The target is phage tail protein X from Pseudomonadota, or possibly one domain of it.

Target sequence: MSVARAPFPENGITHALQGDTVDLICARFYGRTDGVTEAVLDMNRGLASLGAVLPHGTPVTLPSPRELAPSKPKTINLWD

Starting design, a 73-residue minibinder: SDDDLVKEGKAALRKMRQMSRNGASLSELKKFYEEEKEKYKNLDSEDAKFGKFIVEHGYAFNKRLIKERDANQ

The site on the target combines a largely nonpolar patch (L41, L47, A48, G51 and A52) with the acidic residues D23, D34, E38 and D42 and the basic R45. The binder faces it with helix 1, which presents mostly basic side chains, and helix 3, which presents mostly hydrophobic ones.

Every structure here, like every gain, loss or lack of change, is a computed estimate rather than a measurement. Each candidate is made from the best design so far, called the incumbent, and compared with it. Mutations always refer to the binder.

## Candidate 1: G51A

Binder G51, in helix 3, makes no consistent contact with the target. Alanine here is predicted to be harmless, and the starting design remains the incumbent. The added methyl group finds no partner on the target either, which probably explains the lack of effect.

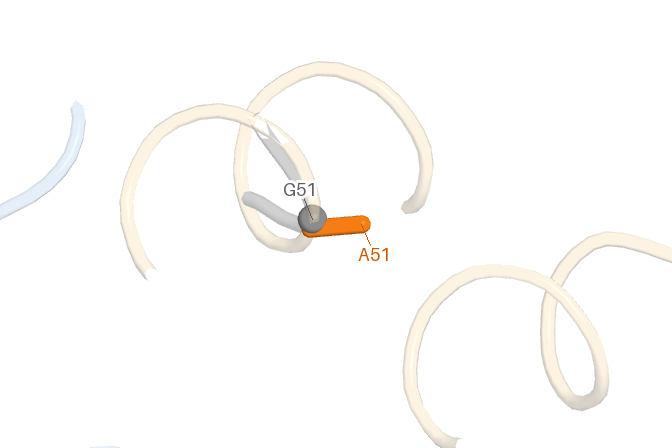
Binder mutation G51A, with the old side chain in gray and the new one in orange; target residues, blue in the close-ups, are too distant to appear here. Each close-up shows one of several predicted models, with close polar atoms joined by dashes; some don't hold up in repeat predictions, and the text doesn't count them.

## Candidate 2: L13Y+F53V

Binder L13 in helix 1 rests against target E38, while binder F53 in helix 3 covers target L41, L47, A48, G51 and A52. Predicted affinity falls sharply, and the pair is discarded. The candidate cannot be placed reliably on the target. Valine may be too small for the nonpolar patch and tyrosine too large for its space, but their effects cannot be separated.

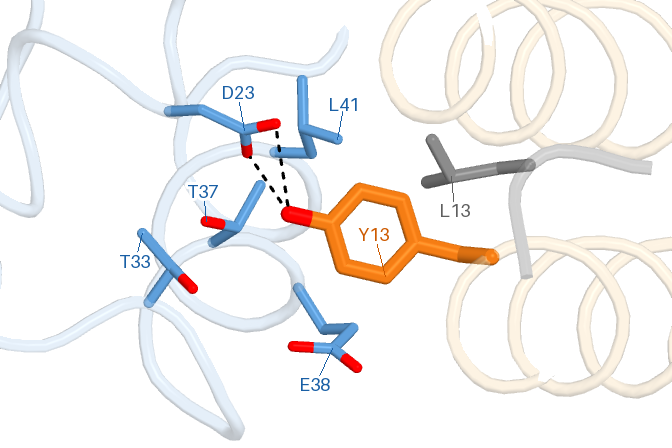
L13Y with target D23, T33, T37, E38 and L41.

## Candidate 3: I54A

Binder I54, in helix 3, lies against target L41. Trimming it to alanine brings a large predicted loss. No dependable binding arrangement emerges, plausibly because a methyl group cannot reach the leucine and leaves a gap in the hydrophobic center of the interface.

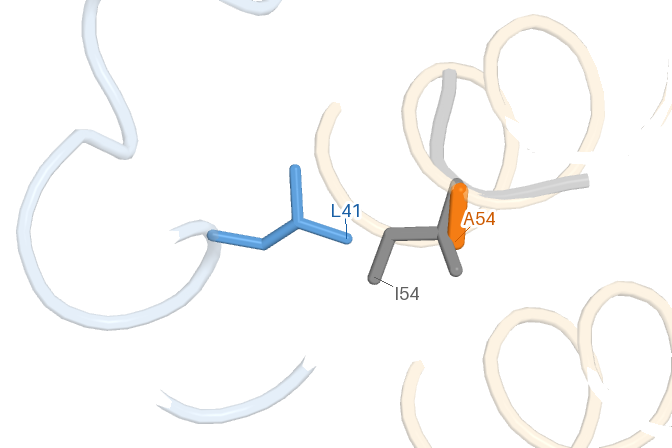
I54A beside target L41.

## Candidate 4: R17N

From helix 1, binder R17 forms salt bridges with target D34 and E38 and a hydrogen bond to target T33. Asparagine is disfavored by the calculation. It only grazes target D23, and binder L13 loses its packing against target E38. A short, neutral amide probably lacks both the reach and the charge that this acidic region calls for.

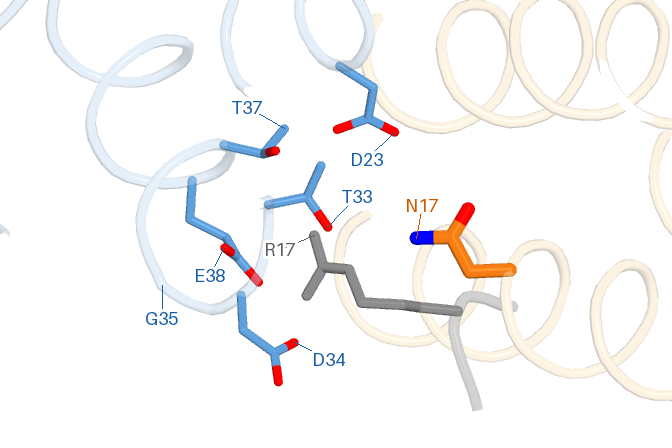
R17N among target D23, T33, D34, G35, T37 and E38.

## Candidate 5: F61L

The ring of binder F61, in helix 3, sits against target D23 and L24. Leucine is predicted to be very damaging, and the modelled complex is too uncertain to assign contacts. Since leucine is also hydrophobic, the position seems to depend on the size or flat face of the ring.

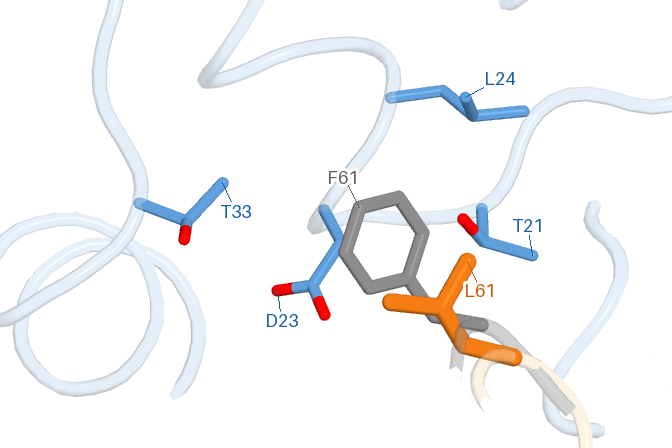
F61L near target T21, D23, L24 and T33.

## Candidate 6: E68H

Binder E68, toward the end of helix 3, only brushes target M1. Predicted affinity is essentially unchanged, so the mutation is not kept. Histidine makes no lasting contact with the target, suggesting that the glutamate's light touch contributes little in this design.

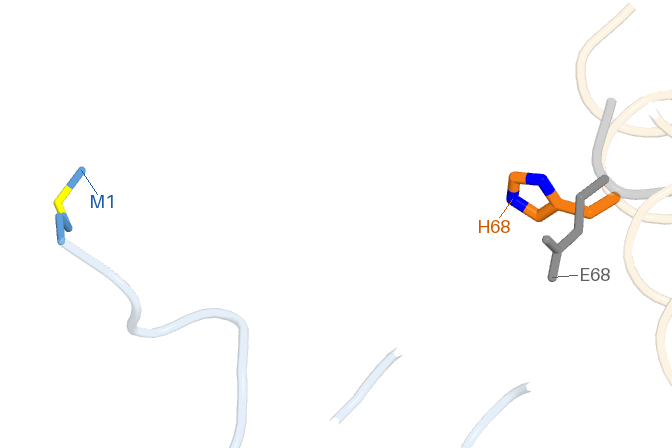
E68H next to target M1.

## Candidate 7: E68A

The same binder glutamate, with its marginal contact to target M1, now becomes alanine. The mutation is predicted to be tolerated, without displacing the incumbent. Alanine also has no steady partner. With three quite different side chains faring alike, the position appears permissive.

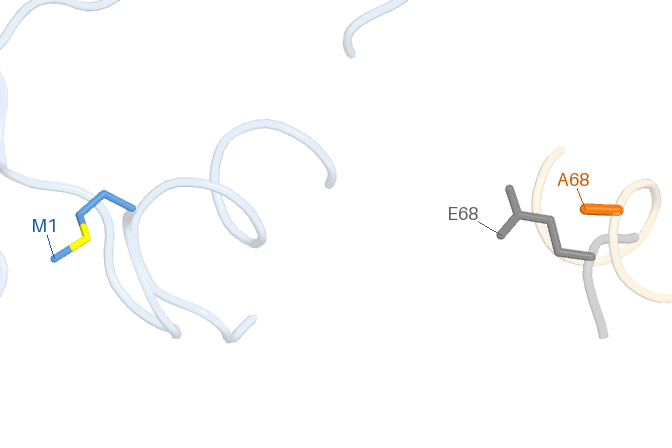
E68A next to target M1.

## Candidate 8: R21N+E68W

Binder R21 in helix 1 forms a salt bridge with target D34, and binder E68 grazes target M1. Together the mutations give a predicted loss. Neither new side chain engages the target consistently. The missing salt bridge is the likelier cause, given the earlier tolerance at binder position 68, although tryptophan is not tested alone.

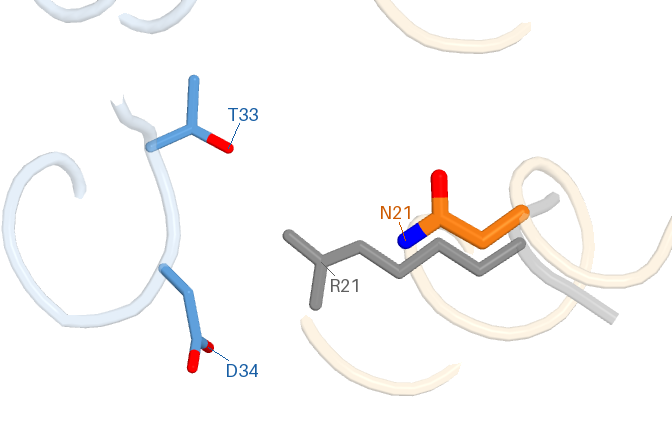
R21N with target T33 and D34.

## Candidate 9: F53Y+F61W

Two rings in helix 3 grow: binder F53, over the nonpolar patch, and binder F61, against target D23 and L24. The combination is predicted to be harmful.

Tyrosine keeps most of the packing, apart from target A52, and hydrogen-bonds to the backbone of target G51. Tryptophan keeps its neighbors, adding a hydrogen bond to target D23 and packing against target T33. These contacts do not readily explain the loss, though stripping water from the new polar groups may cost more than their bonds return.

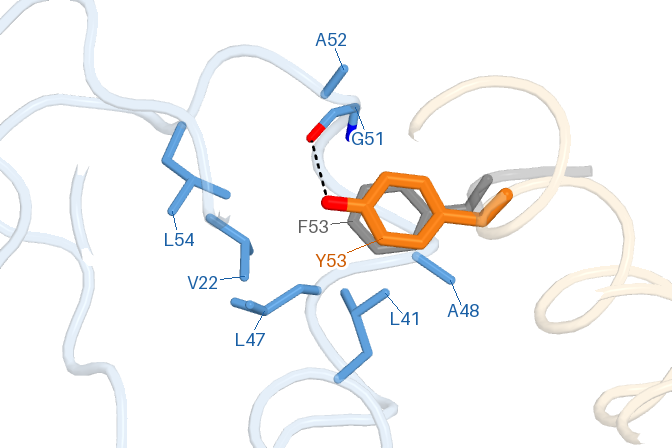
F53Y surrounded by target V22, L41, L47, A48, G51, A52 and L54.

## Candidate 10: K10R+F50L

Binder K10 in helix 1 pairs with target D42, and binder F50 in helix 3 leans on target L41 and R45. The calculation strongly disfavors this candidate and finds no trustworthy placement for it. Because arginine preserves the positive charge, losing the ring is the more plausible cause, but neither mutation is isolated.

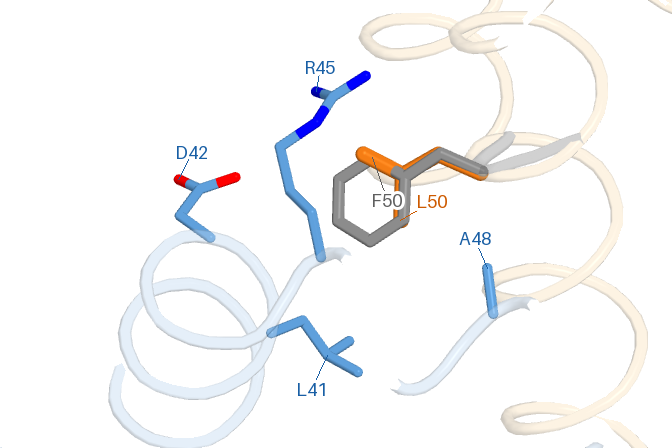
F50L, overlaid on the earlier design's pose, with target L41, D42, R45 and A48.

## Candidate 11: F53M

Binder F53, which spans the patch around target L41 and L47, changes alone this time. Predicted affinity falls steeply, and the binding geometry becomes uncertain. Flexible methionine probably cannot reproduce the broad, rigid surface of phenylalanine. That would fit the large predicted loss in the candidate with valine here and the smaller one with tyrosine.

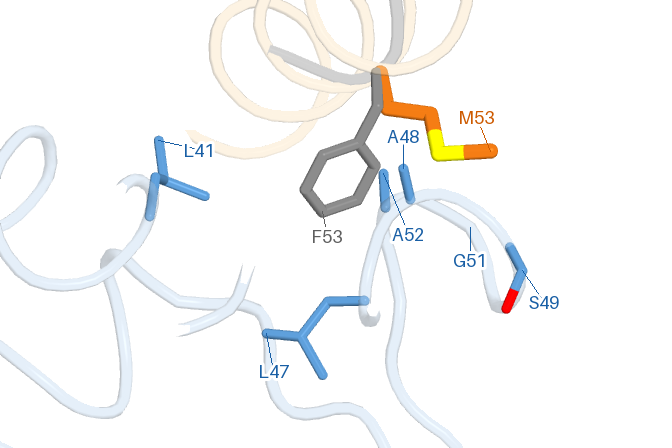
F53M, overlaid on the earlier design's pose, with target L41, L47, A48, S49, G51 and A52.

## Candidate 12: L13K

Binder L13, packed against target E38, becomes a positively charged lysine. The result is a large predicted loss. Lysine forms a salt bridge with target D23 and touches target T37, but binder R17 loses its bridge to target E38 and its packing on target D34. Binder I54 also comes away from target L41. The new charge pair seems to come at the expense of more valuable contacts.

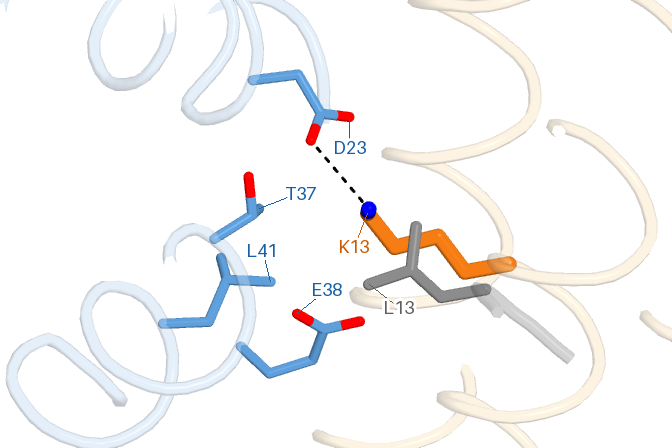
L13K with target D23, T37, E38 and L41.

## Candidate 13: E46P+F50Y

In helix 3, binder E46 lightly touches target R45, and binder F50 rests on target L41 and R45. Predicted affinity falls. Proline has no regular partner, while tyrosine retains the packing and adds hydrogen bonds to target D42 and the backbone of target L41. The contacts alone do not account for this; a partly buried hydroxyl or a helix disturbed by proline could be responsible.

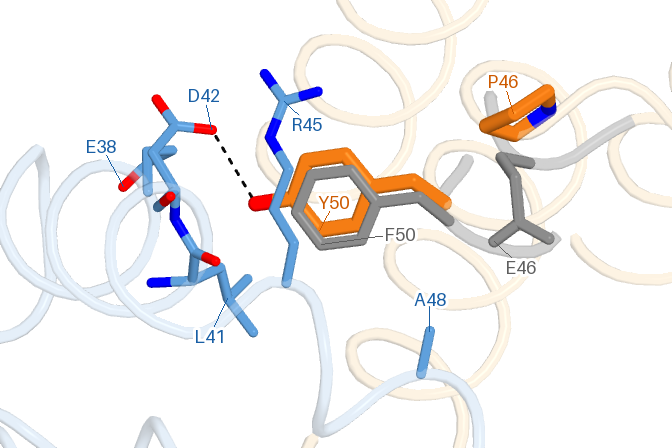
E46P+F50Y with target E38, L41, D42, R45 and A48.

## Candidate 14: D47A+K49R

Binder D47 forms a salt bridge with target R45, and binder K49, also in helix 3, skims target A48. The pair is predicted to be harmless but is not carried forward. Alanine and arginine make only faint contact with those same partners. Binder E46 takes over the bridge to target R45, which may compensate for the missing aspartate.

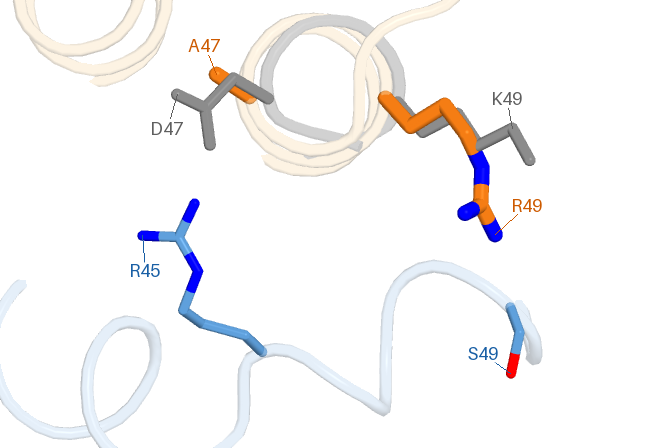
D47A+K49R near target R45 and S49.

## Candidate 15: R14E+F50W

Binder R14 in helix 1 pairs with target E38, while binder F50 lies on target L41 and R45. These mutations are predicted to be damaging. Glutamate puts a negative charge near target D34 and E38. Tryptophan keeps the old packing, reaches target A48 and hydrogen-bonds to target D42. Charge repulsion is a likely cause, though the bulkier ring may contribute.

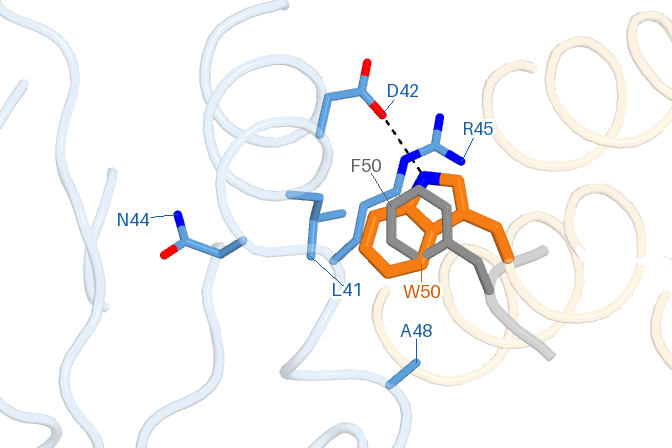
F50W with target L41, D42, N44, R45 and A48.

## Candidate 16: S20A

Binder S20, in helix 1, has no persistent contact with the target. With alanine, predicted affinity rises, and this candidate becomes the incumbent. The methyl group just reaches target W79, and binder L65 now packs against target M1. Alanine favors helices more than serine does, so a steadier helix may matter more than the faint direct contact.

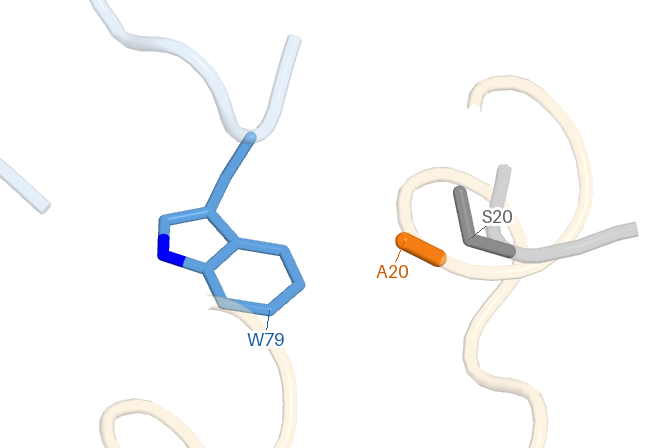
S20A beside target W79.

## Candidate 17: H57T

In the S20A incumbent, binder H57 of helix 3 packs against target T21, V22 and D23, with hydrogen bonds to the last two. Threonine is favored by the calculation and is carried forward.

It only brushes target V22, D23, L41 and A52. Binder F53 regains packing against target A52, while binder L13 loses its own against target E38. The sparser contacts do not explain the gain; perhaps a smaller residue relieves crowding or avoids burying a polar ring.

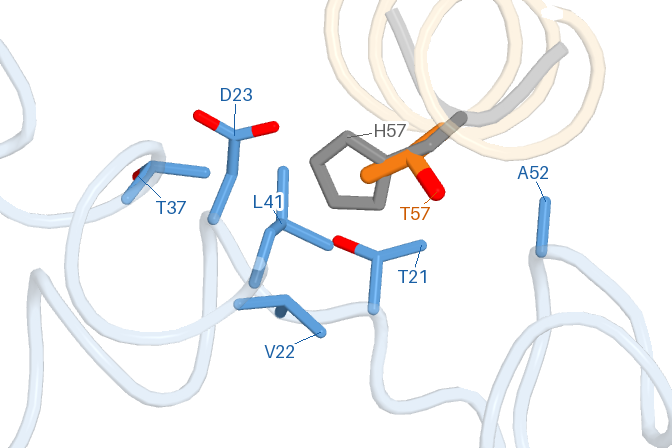
H57T among target T21, V22, D23, T37, L41 and A52.

## Candidate 18: D3E+N62R

In the S20A+H57T incumbent, neither binder D3 in helix 1 nor binder N62 in helix 3 consistently touches the target. The pair yields a predicted gain, and both mutations are kept.

Binder R62 forms a salt bridge with target D23, while binder E3 remains without a partner. Elsewhere, binder L13 returns to target E38, binder F61 reaches target M1, and binder R17 hydrogen-bonds to the backbone of target T33. Bridges from binder R14 to target E38 and from binder R17 to target D23 disappear. The new arginine probably drives the gain, but it is not tested alone.

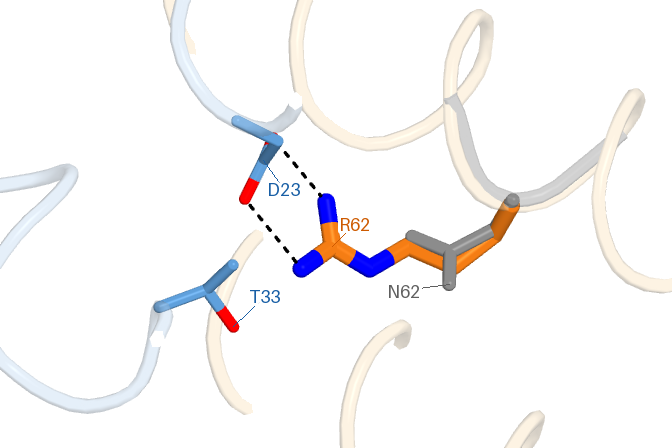
N62R with target D23 and T33.

## The resulting design

The best design overall is S20A+H57T+D3E+N62R. It shows a large predicted gain over the start, and its interface is modelled with confidence.

Final sequence: SDEDLVKEGKAALRKMRQMARNGASLSELKKFYEEEKEKYKNLDSEDAKFGKFIVETGYAFRKRLIKERDANQ

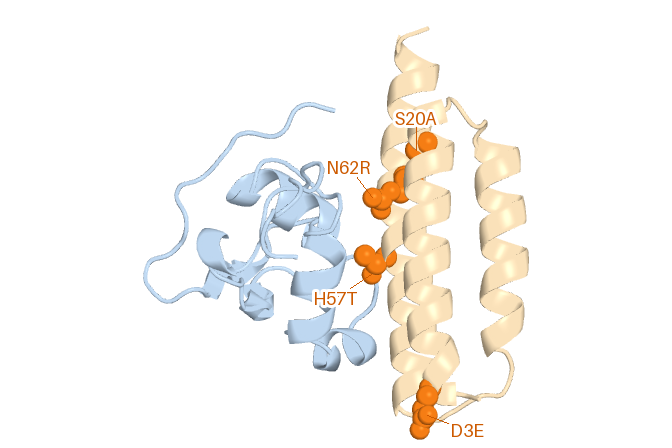
The final complex, with the target in pale blue, the binder in pale orange and the side chains that differ from the start as orange spheres.

## What the predictions favor

The predictions favor a closely fitted hydrophobic face on helix 3: binder F50, F53 and I54 around target L41, and binder F61 against target M1, D23 and L24. Every candidate that shrinks one of these side chains suffers a large predicted loss. Those with tyrosine or tryptophan in place of phenylalanine also fare worse despite extra hydrogen bonds, although each carries two mutations.

Around this core, complementary charges are preferred. Binder R17 pairs with target D34 and E38, binder K10 with target D42, and binder R62 with target D23. An acid at binder position 47, or apparently 46, can serve target R45. Leucine suits binder position 13, and the smaller alanine and threonine are favored at 20 and 57. Binder positions 51 and 68 tolerate the single mutations tried in the starting design.

The calculations argue against shortening binder R17, placing lysine at binder position 13 and, probably, bringing an acid near target D34 and E38. Above all, they disfavor giving up core packing, even when a new salt bridge forms in exchange.